Q: The target is a recombinase domain-containing protein from an Acidobacteriota bacterium, possibly just one domain of it, and the binder is an 83-residue minibinder.

Target: MAKIERIRETVEGLPDSPYLSKMAEAGWKLVAIEWQRAIESQVPPAGKLVEEVPFGLRVSEDCFHLEENPAELRVLTLMMEEIIRDRPLSEVAAALNEAGFRTRHGEPWGPIQVFNMLPRLIEVGPRIFSTADWEARRSQIYRAV

Starting design: SILMELERKVRRFIRRFGNSPIGIFLLIFFKKFVRFIRDNGDDEEFDDDHFDRVVEKWERAIDRLERYDEARERERRRRRRRR

The predicted pose of the binder on its target:
């Protein structure tokens, strides 16, 4: 497998075009931009930045890459289990709330939030459930179809 | 009509994968998606831009699921040949 080298730089202002061109000529690819701003609100709007990271992933402690977020993977797993059991999305949301899970914004889950997560569940499903897991759940899958 | 186009993409995917676990998985989740839209489509939270973004996410997710299945199938063939 090819190794990826990454650098993170602290800037005092916006980088100019000659700097960006120099990095590209050296073979670097721009893969992320991090913005920050000062706010005085007692509730920071961190959810906007968190929503850009796919649900189930988080920025690593060393800030160099994305890694799996175990707490969010448990949310995705519970959603998937309830949907396979042919639960309405409102009941899926209720199950998440009963288990103590909250959205990234700290709010209770609702059916719309689960609905919005459906394509993400398709993306991560194979990582959460192996082929053997699918076979073990065959009867539940049949009833849901 | 956007939903109908996504439904056609899902049907093409299902024809390729048949009754495989991945095909059945996609069908279950798509049925939940369509049912929710049908039951809640008049909700003010569903503007056209929001719906288009969700459909785009579905299209990307289907493409990734197909690539995952192809990689899994190649790995299975390699293991059987080594035996």
């Amino acid at each position: 497998m090819a190794k990826i080298e990454r650098i993170r730089e602290t800037v005092e202002g916006l980088p100019d075009s000659p700097y960006l061109s120099k990095m590209a000529e050296a073979g670097w690819k721009l893969v992320a931009i991090e913005w920050q701003r000062a706010i005085e609100s007692q509730v920071p709007p961190a959810g906007k930045l968190v929503e850009e990271v796919p649900f189930g992933l988080r920025v690593s402690e060393d800030c160099f890459h994305l890694e799996e977020n175990p707490a969010e993977l448990r949310v995705l797993t519970l959603m998937m289990e309830e949907i396979i059991r042919d639960r309405p999305l409102s009941e899926v949301a209720a199950a998440l709330n009963e288990a103590g899970f909250r959205t990234r914004h700290g709010e209770p889950w609702g059916p719309i939030q689960v609905f919005n997560m459906l394509p993400r569940l398709i993306e991560v499903g194979p990582r959460i459930f192996s082929t053997a897991d699918w076979e073990a759940r065959r009867s539940q899958i049949y009833r849901a179809v | 009509s956007i939903l109908m186009e996504l439904e056609r993409k899902v049907r093409r995917f299902i024809r390729r994968f048949g009754n495989s676990p991945i095909g059945i998985f996609l069908l279950i989740f798509f049925k939940k998606f369509v049912r929710f839209i049908r039951d809640n489509g008049d909700d003010e939270e569903f503007d056209d831009d929001h719906f288009d973004r969700v459909v785009e996410k579905w299209e990307r997710a289907i493409d990734r699921l197909e690539r995952y299945d192809e990689a899994r199938e190649r790995e299975r063939r390699r293991r059987r040949r080594r035996r």

How does this design sit?

A: The structures and binding effects discussed here are model predictions, not experimental findings. The binder's second and third helices cover a largely hydrophobic target surface including Met80, Phe115, Leu118, Ile122 and Trp134. Binder Lys32 and Arg64 form salt bridges with target Asp86 and Glu123, respectively. This design is the first parent, meaning the best so far.

Q: What does F33L/H50N/W58Y do?

A: It scores below the parent. Binder Leu33 loses target Leu118, Asn50 drops the hydrogen bond to target Asn116, and Tyr58 keeps target Ile122 but loses Leu118 and Pro119. The smaller side chains probably lack the reach.

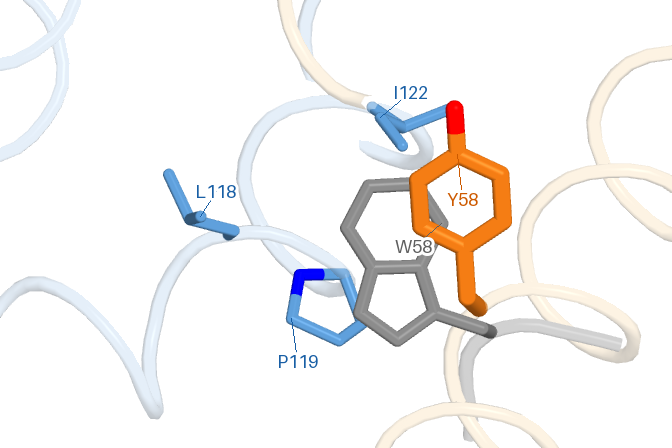
W58Y beside target Leu118, Pro119 and Ile122, with the old side chain gray, the new one orange and target residues blue. The close-ups each come from a single predicted structure, whose polar contacts are dashed; the text counts only contacts that most of the models share.

Q: And L26R/K32R/K57E?

A: That is a large predicted loss, with no reliable placement of the binder. In the parent, Leu26 meets target Ile122, Lys32 pairs with target Asp86, and Lys57 lies against target Pro119. A charge beside hydrophobic Ile122 may be costly, but no mutation is isolated.

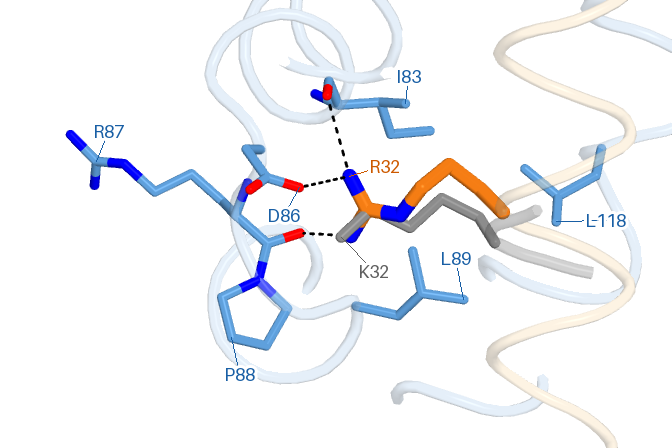
K32R with target Asp86, Arg87 and Leu89.

Q: How about P21I/R64I?

A: It comes out behind in the prediction. Binder Ile21 keeps target Trp134 and adds Glu135 and Arg138. Binder Ile64 still touches target Glu123 but cannot form the salt bridge, which may outweigh those additions.

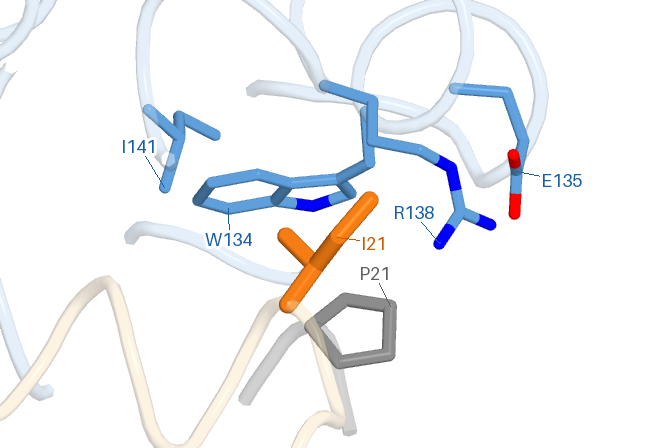
P21I with target Trp134, Glu135 and Arg138.

Q: What happens with P21I/F29L/K57L?

A: It is predicted to bind better and becomes the parent. Binder Ile21 extends from target Trp134 to Arg138 and Ile141. Binder Leu29 keeps target Ile83, Leu121 and Ile122 while releasing Met80 and Leu118, and binder Leu57 gives target Pro119 a nonpolar partner. Binder Ile22 also gains target Pro126 and Trp134. The hydrophobic face plausibly fits better, though the credit belongs to the set.

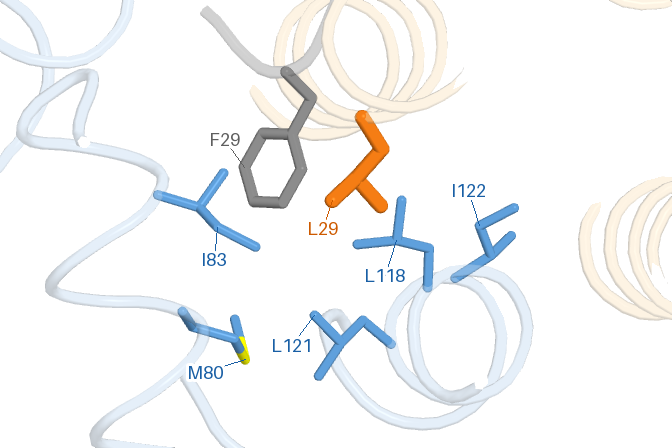
F29L with target Ile83, Leu121 and Ile122.

Q: What about F36L/L65K/R67V?

A: It scores far below the parent, and the model cannot settle on a bound arrangement. The parent's Phe36 rests against target Leu89, Pro111, Ile112 and Phe115, whereas its Leu65 and Arg67 only graze the target. Those contacts don't reveal what causes so large a drop.

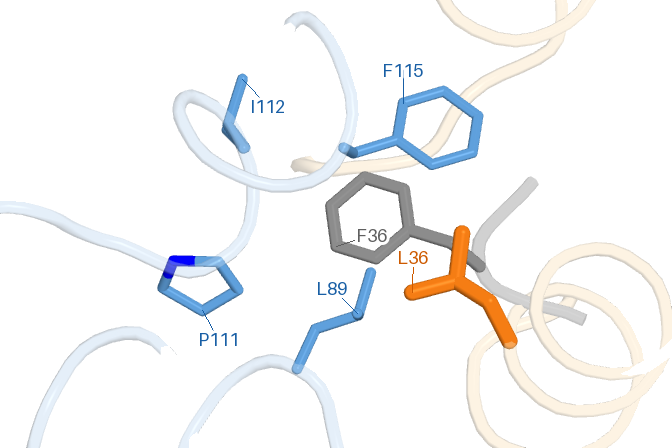
F36L with target Leu89, Pro111, Ile112 and Phe115.

Q: And I22F/E45R/R64V?

A: This design is inferior by the score. Binder Phe22 adds target Ile122 to Pro126 and Trp134, while the binder's loop residue 45 loosens from target Ile112. Binder Val64 gives up the salt bridge to target Glu123, again a plausible cost.

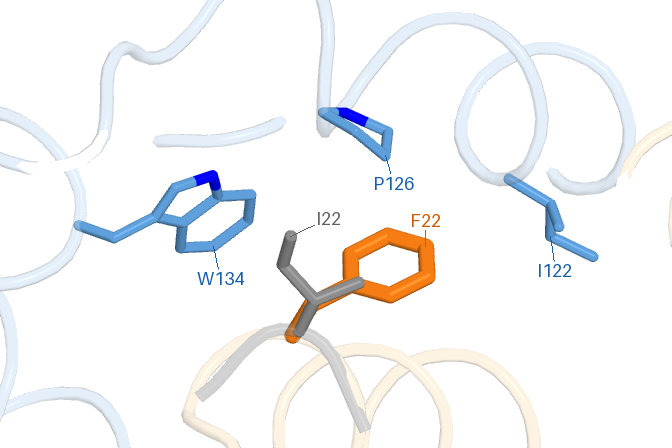
I22F with target Ile122, Pro126 and Trp134.

Q: How does F25G/L29M/I62L fare?

A: It is a predicted loss. Binder Phe25 covers target Met80, Ile84 and Trp134, but glycine only brushes Trp134. Binder Met29 picks up target Met80, Leu62 makes no lasting contact, and the binder shifts. Glycine probably leaves a gap and may destabilize the second helix.

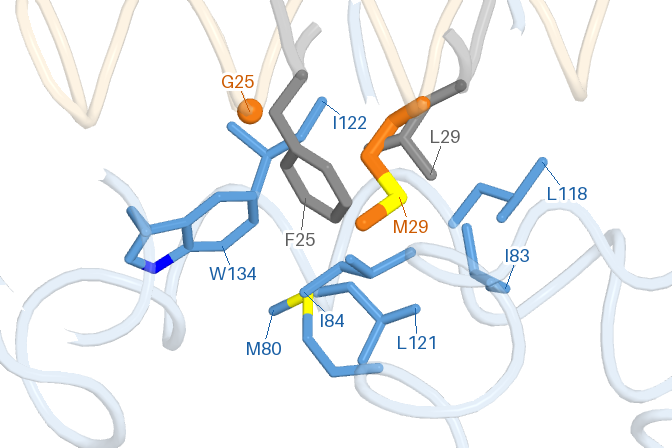
F25G/L29M with target Met80, Ile84 and Trp134.

Q: What does L29F/E45W give?

A: It is predicted to bind worse. Binder Phe29 regains target Met80 and Leu118, and Trp45 retains target Ile112. However, binder Ile22 loses target Trp134, and Phe25 trades target Ile84 for Ile122 and Pro126. The ring at 29 may displace its neighbors.

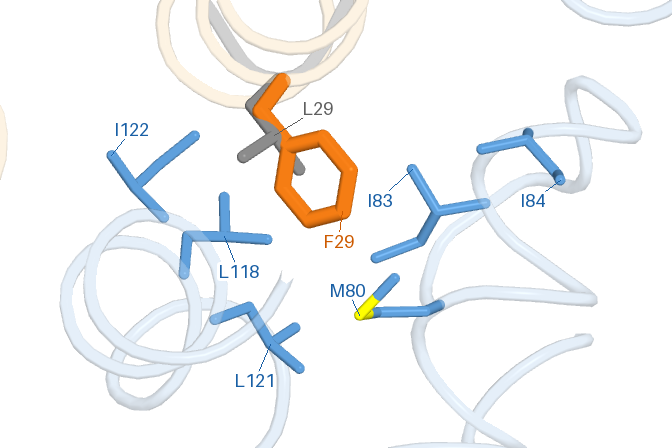
L29F with target Met80, Ile83 and Leu118.

Q: And G18P/I24L/I28L?

A: This comes out ahead in the prediction and is carried forward. Binder Leu24 has a looser hold on target Ile141 and Val145, while Leu28 leaves them for target Ile83 and keeps Ala144. Binder Lys31 gains a hydrogen bond to the target's Ala144 backbone. Binder Pro18 makes no persistent contact but might stiffen its loop.

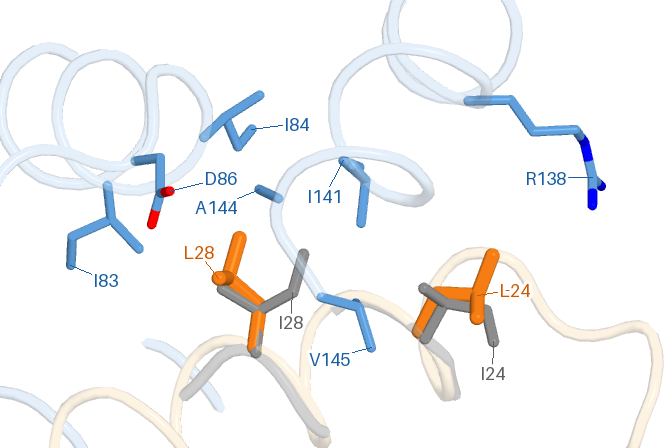
I24L/I28L with target Ile83, Ile141, Ala144 and Val145.

Q: What about F25K/L57F/I62L?

A: It scores below the new parent. Binder Lys25 keeps target Trp134 but loses Met80 and Ile84, a hydrophobic patch that probably disfavors charge. Binder Ile22 also loses target Pro126 and Trp134. Binder Phe57 stays on target Pro119, and Leu62 has no steady partner.

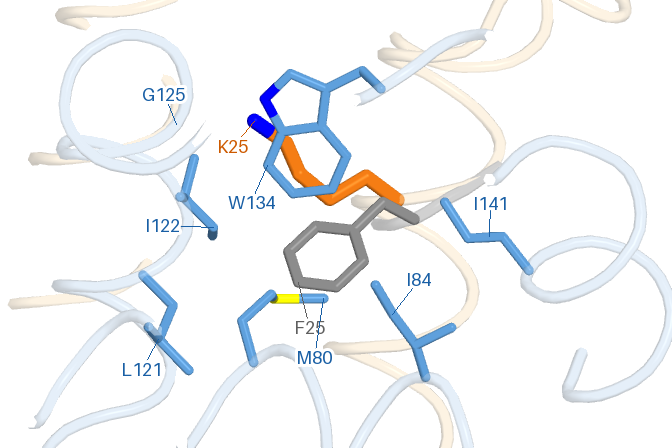
F25K with target Met80, Ile84 and Trp134.

Q: How does K32R/F33L/F46Y compare?

A: The prediction puts it behind. Binder Arg32 preserves the salt bridge to target Asp86, but Leu33 again loses target Leu118, and Tyr46 moves from target Phe115 to Ile112. Thinner aromatic coverage of this target helix may be responsible.

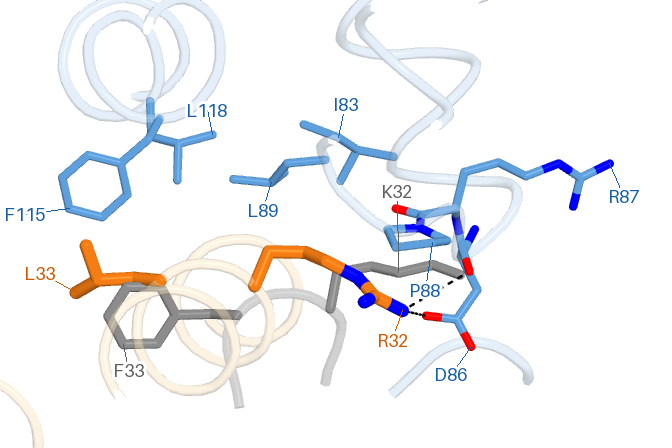
K32R/F33L with target Asp86, Phe115 and Leu118.

Q: And I22F/F25M?

A: It is superior by the score and becomes the parent. Binder Phe22 sets a ring against target Pro126 and Trp134, isoleucine's former partners. Binder Met25 keeps target Met80 and Trp134 and exchanges Ile84 for Ile122, while binder Leu28 takes up target Ile84. Flexible methionine may make room for the new ring.

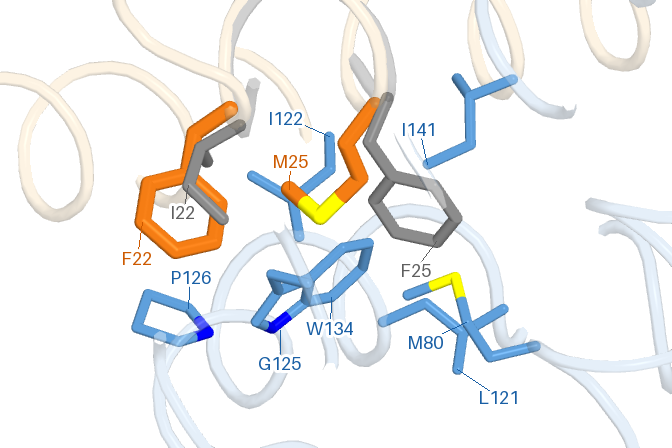
I22F/F25M with target Met80, Ile122, Pro126 and Trp134.

Q: What does E45R/R53K/R76E do?

A: It scores about level, so the parent stays. Binder Arg45 swaps a backbone hydrogen bond to target Lys48 for contact with Ile112, and Lys53 sits more firmly against target Leu49. Binder position 76 remains off the interface.

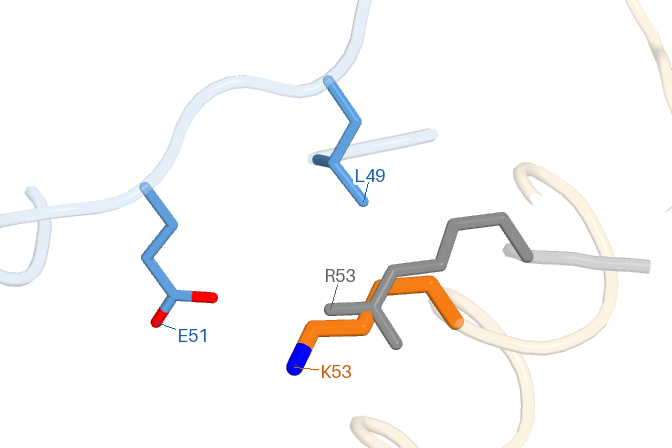
R53K with target Leu49 and Glu51.

Q: And I2A/E45R/R53K?

A: Predicted binding is essentially unchanged, and the parent is kept. Binder Arg45 makes the same swap, Lys53 only skims target Leu49, and position 2, in the first helix, has no target partner before or after.

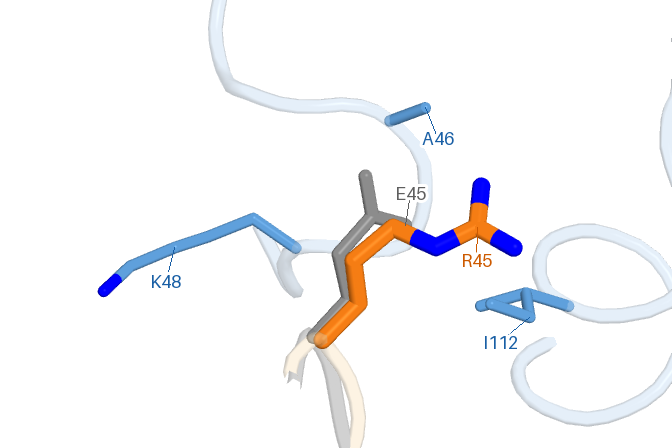
E45R with target Lys48 and Ile112.

Q: How about I37V/F46L?

A: It roughly ties with the parent and is not adopted. Both smaller side chains still reach target Phe115, although binder Phe33 loses target Leu118. Nonpolar character may matter more than size at 37 and 46.

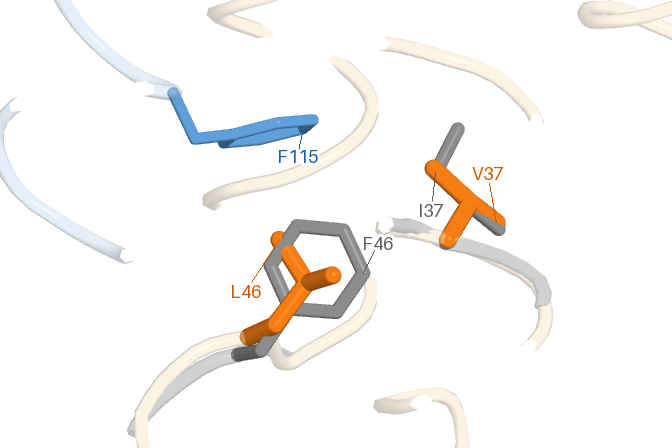
I37V/F46L with target Phe115.

Q: What happens with F22I/K32R/L57I?

A: A predicted loss follows. Binder Ile22 retains target Pro126 and Trp134, but Ile57 loses target Leu49. Binder Arg32 keeps the salt bridge yet drops the hydrogen bonds to the backbone of target Asp86 and Arg87. Lysine may fit that loop more dependably, though any of these mutations could contribute.

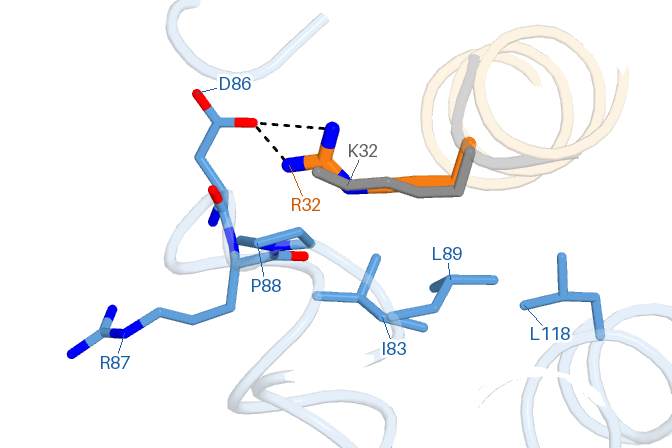
K32R with target Asp86, Arg87 and Leu89.

Q: And F36V/F51L?

A: It comes out about even, leaving the parent in place. Binder Val36 keeps target Leu89 and Phe115 but loses Pro111 and Ile112. Binder Leu51 newly reaches target Phe115, perhaps compensating.

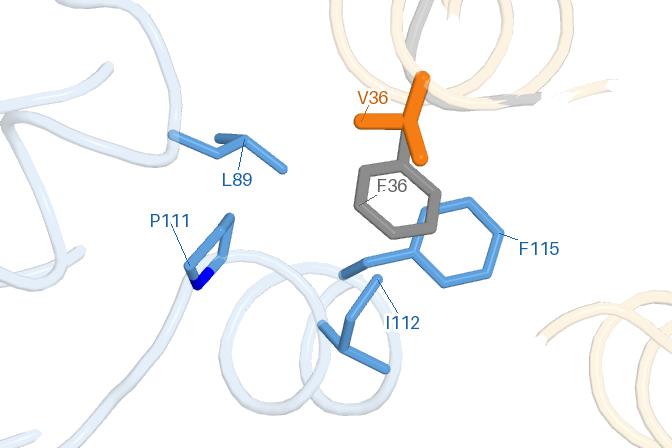
F36V with target Leu89, Pro111, Ile112 and Phe115.

Q: What about I37V/E45R/E59H?

A: There is no clear predicted change, so the parent stands. Binder Val37 holds target Phe115, Arg45 leaves target Lys48 and just grazes Ile112, and position 59 stays out of contact.

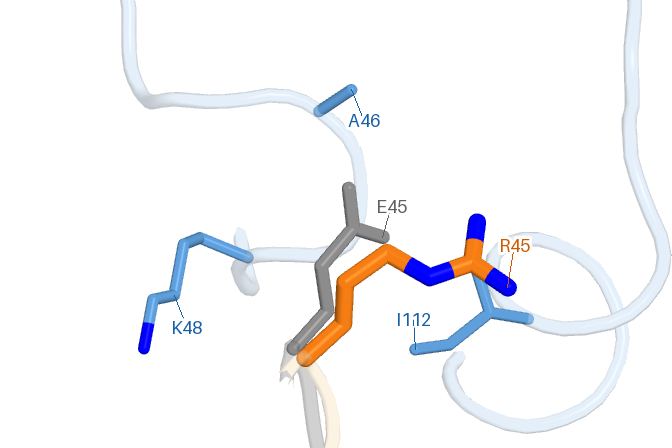
E45R with target Ala46, Lys48 and Ile112.

Q: Which design is best overall?

A: The one carrying G18P/P21I/I22F/I24L/F25M/I28L/F29L/K57L. It is predicted to bind far better than the start, with a confidently modelled interface.

Final design: SILMELERKVRRFIRRFPNSIFGLMLLLLFKKFVRFIRDNGDDEEFDDDHFDRVVELWERAIDRLERYDEARERERRRRRRRR

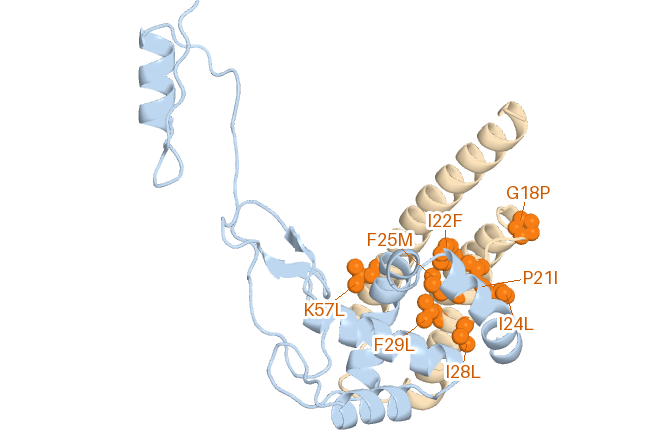
The final complex, with the target pale blue, the binder pale orange and side chains that differ from the start as orange spheres.

Q: What does this target want from a binder?

A: The predictions favor a closely fitted hydrophobic face with polar anchors, though grouped mutations make each preference an inference. On the binder's second helix, that means Ile21 and Phe22 around target Trp134, Met25 against target Met80, and Leu28 and Leu29 at target Ile83. Binder Phe33 and Trp58 cover target Leu118, Leu57 meets target Pro119, and nonpolar side chains at 36, 37 and 46 surround target Phe115, with some latitude in size. The anchors are binder Lys32, His50 and Arg64, paired respectively with target Asp86, Asn116 and Glu123.

The predictions disfavor designs with glycine or lysine at binder position 25, arginine at 32, smaller residues at 33 or 58, or no salt bridge from 64. Positive charge at 26 or 65, near target Ile122, also deserves caution, since each occurs in a design with a large predicted loss.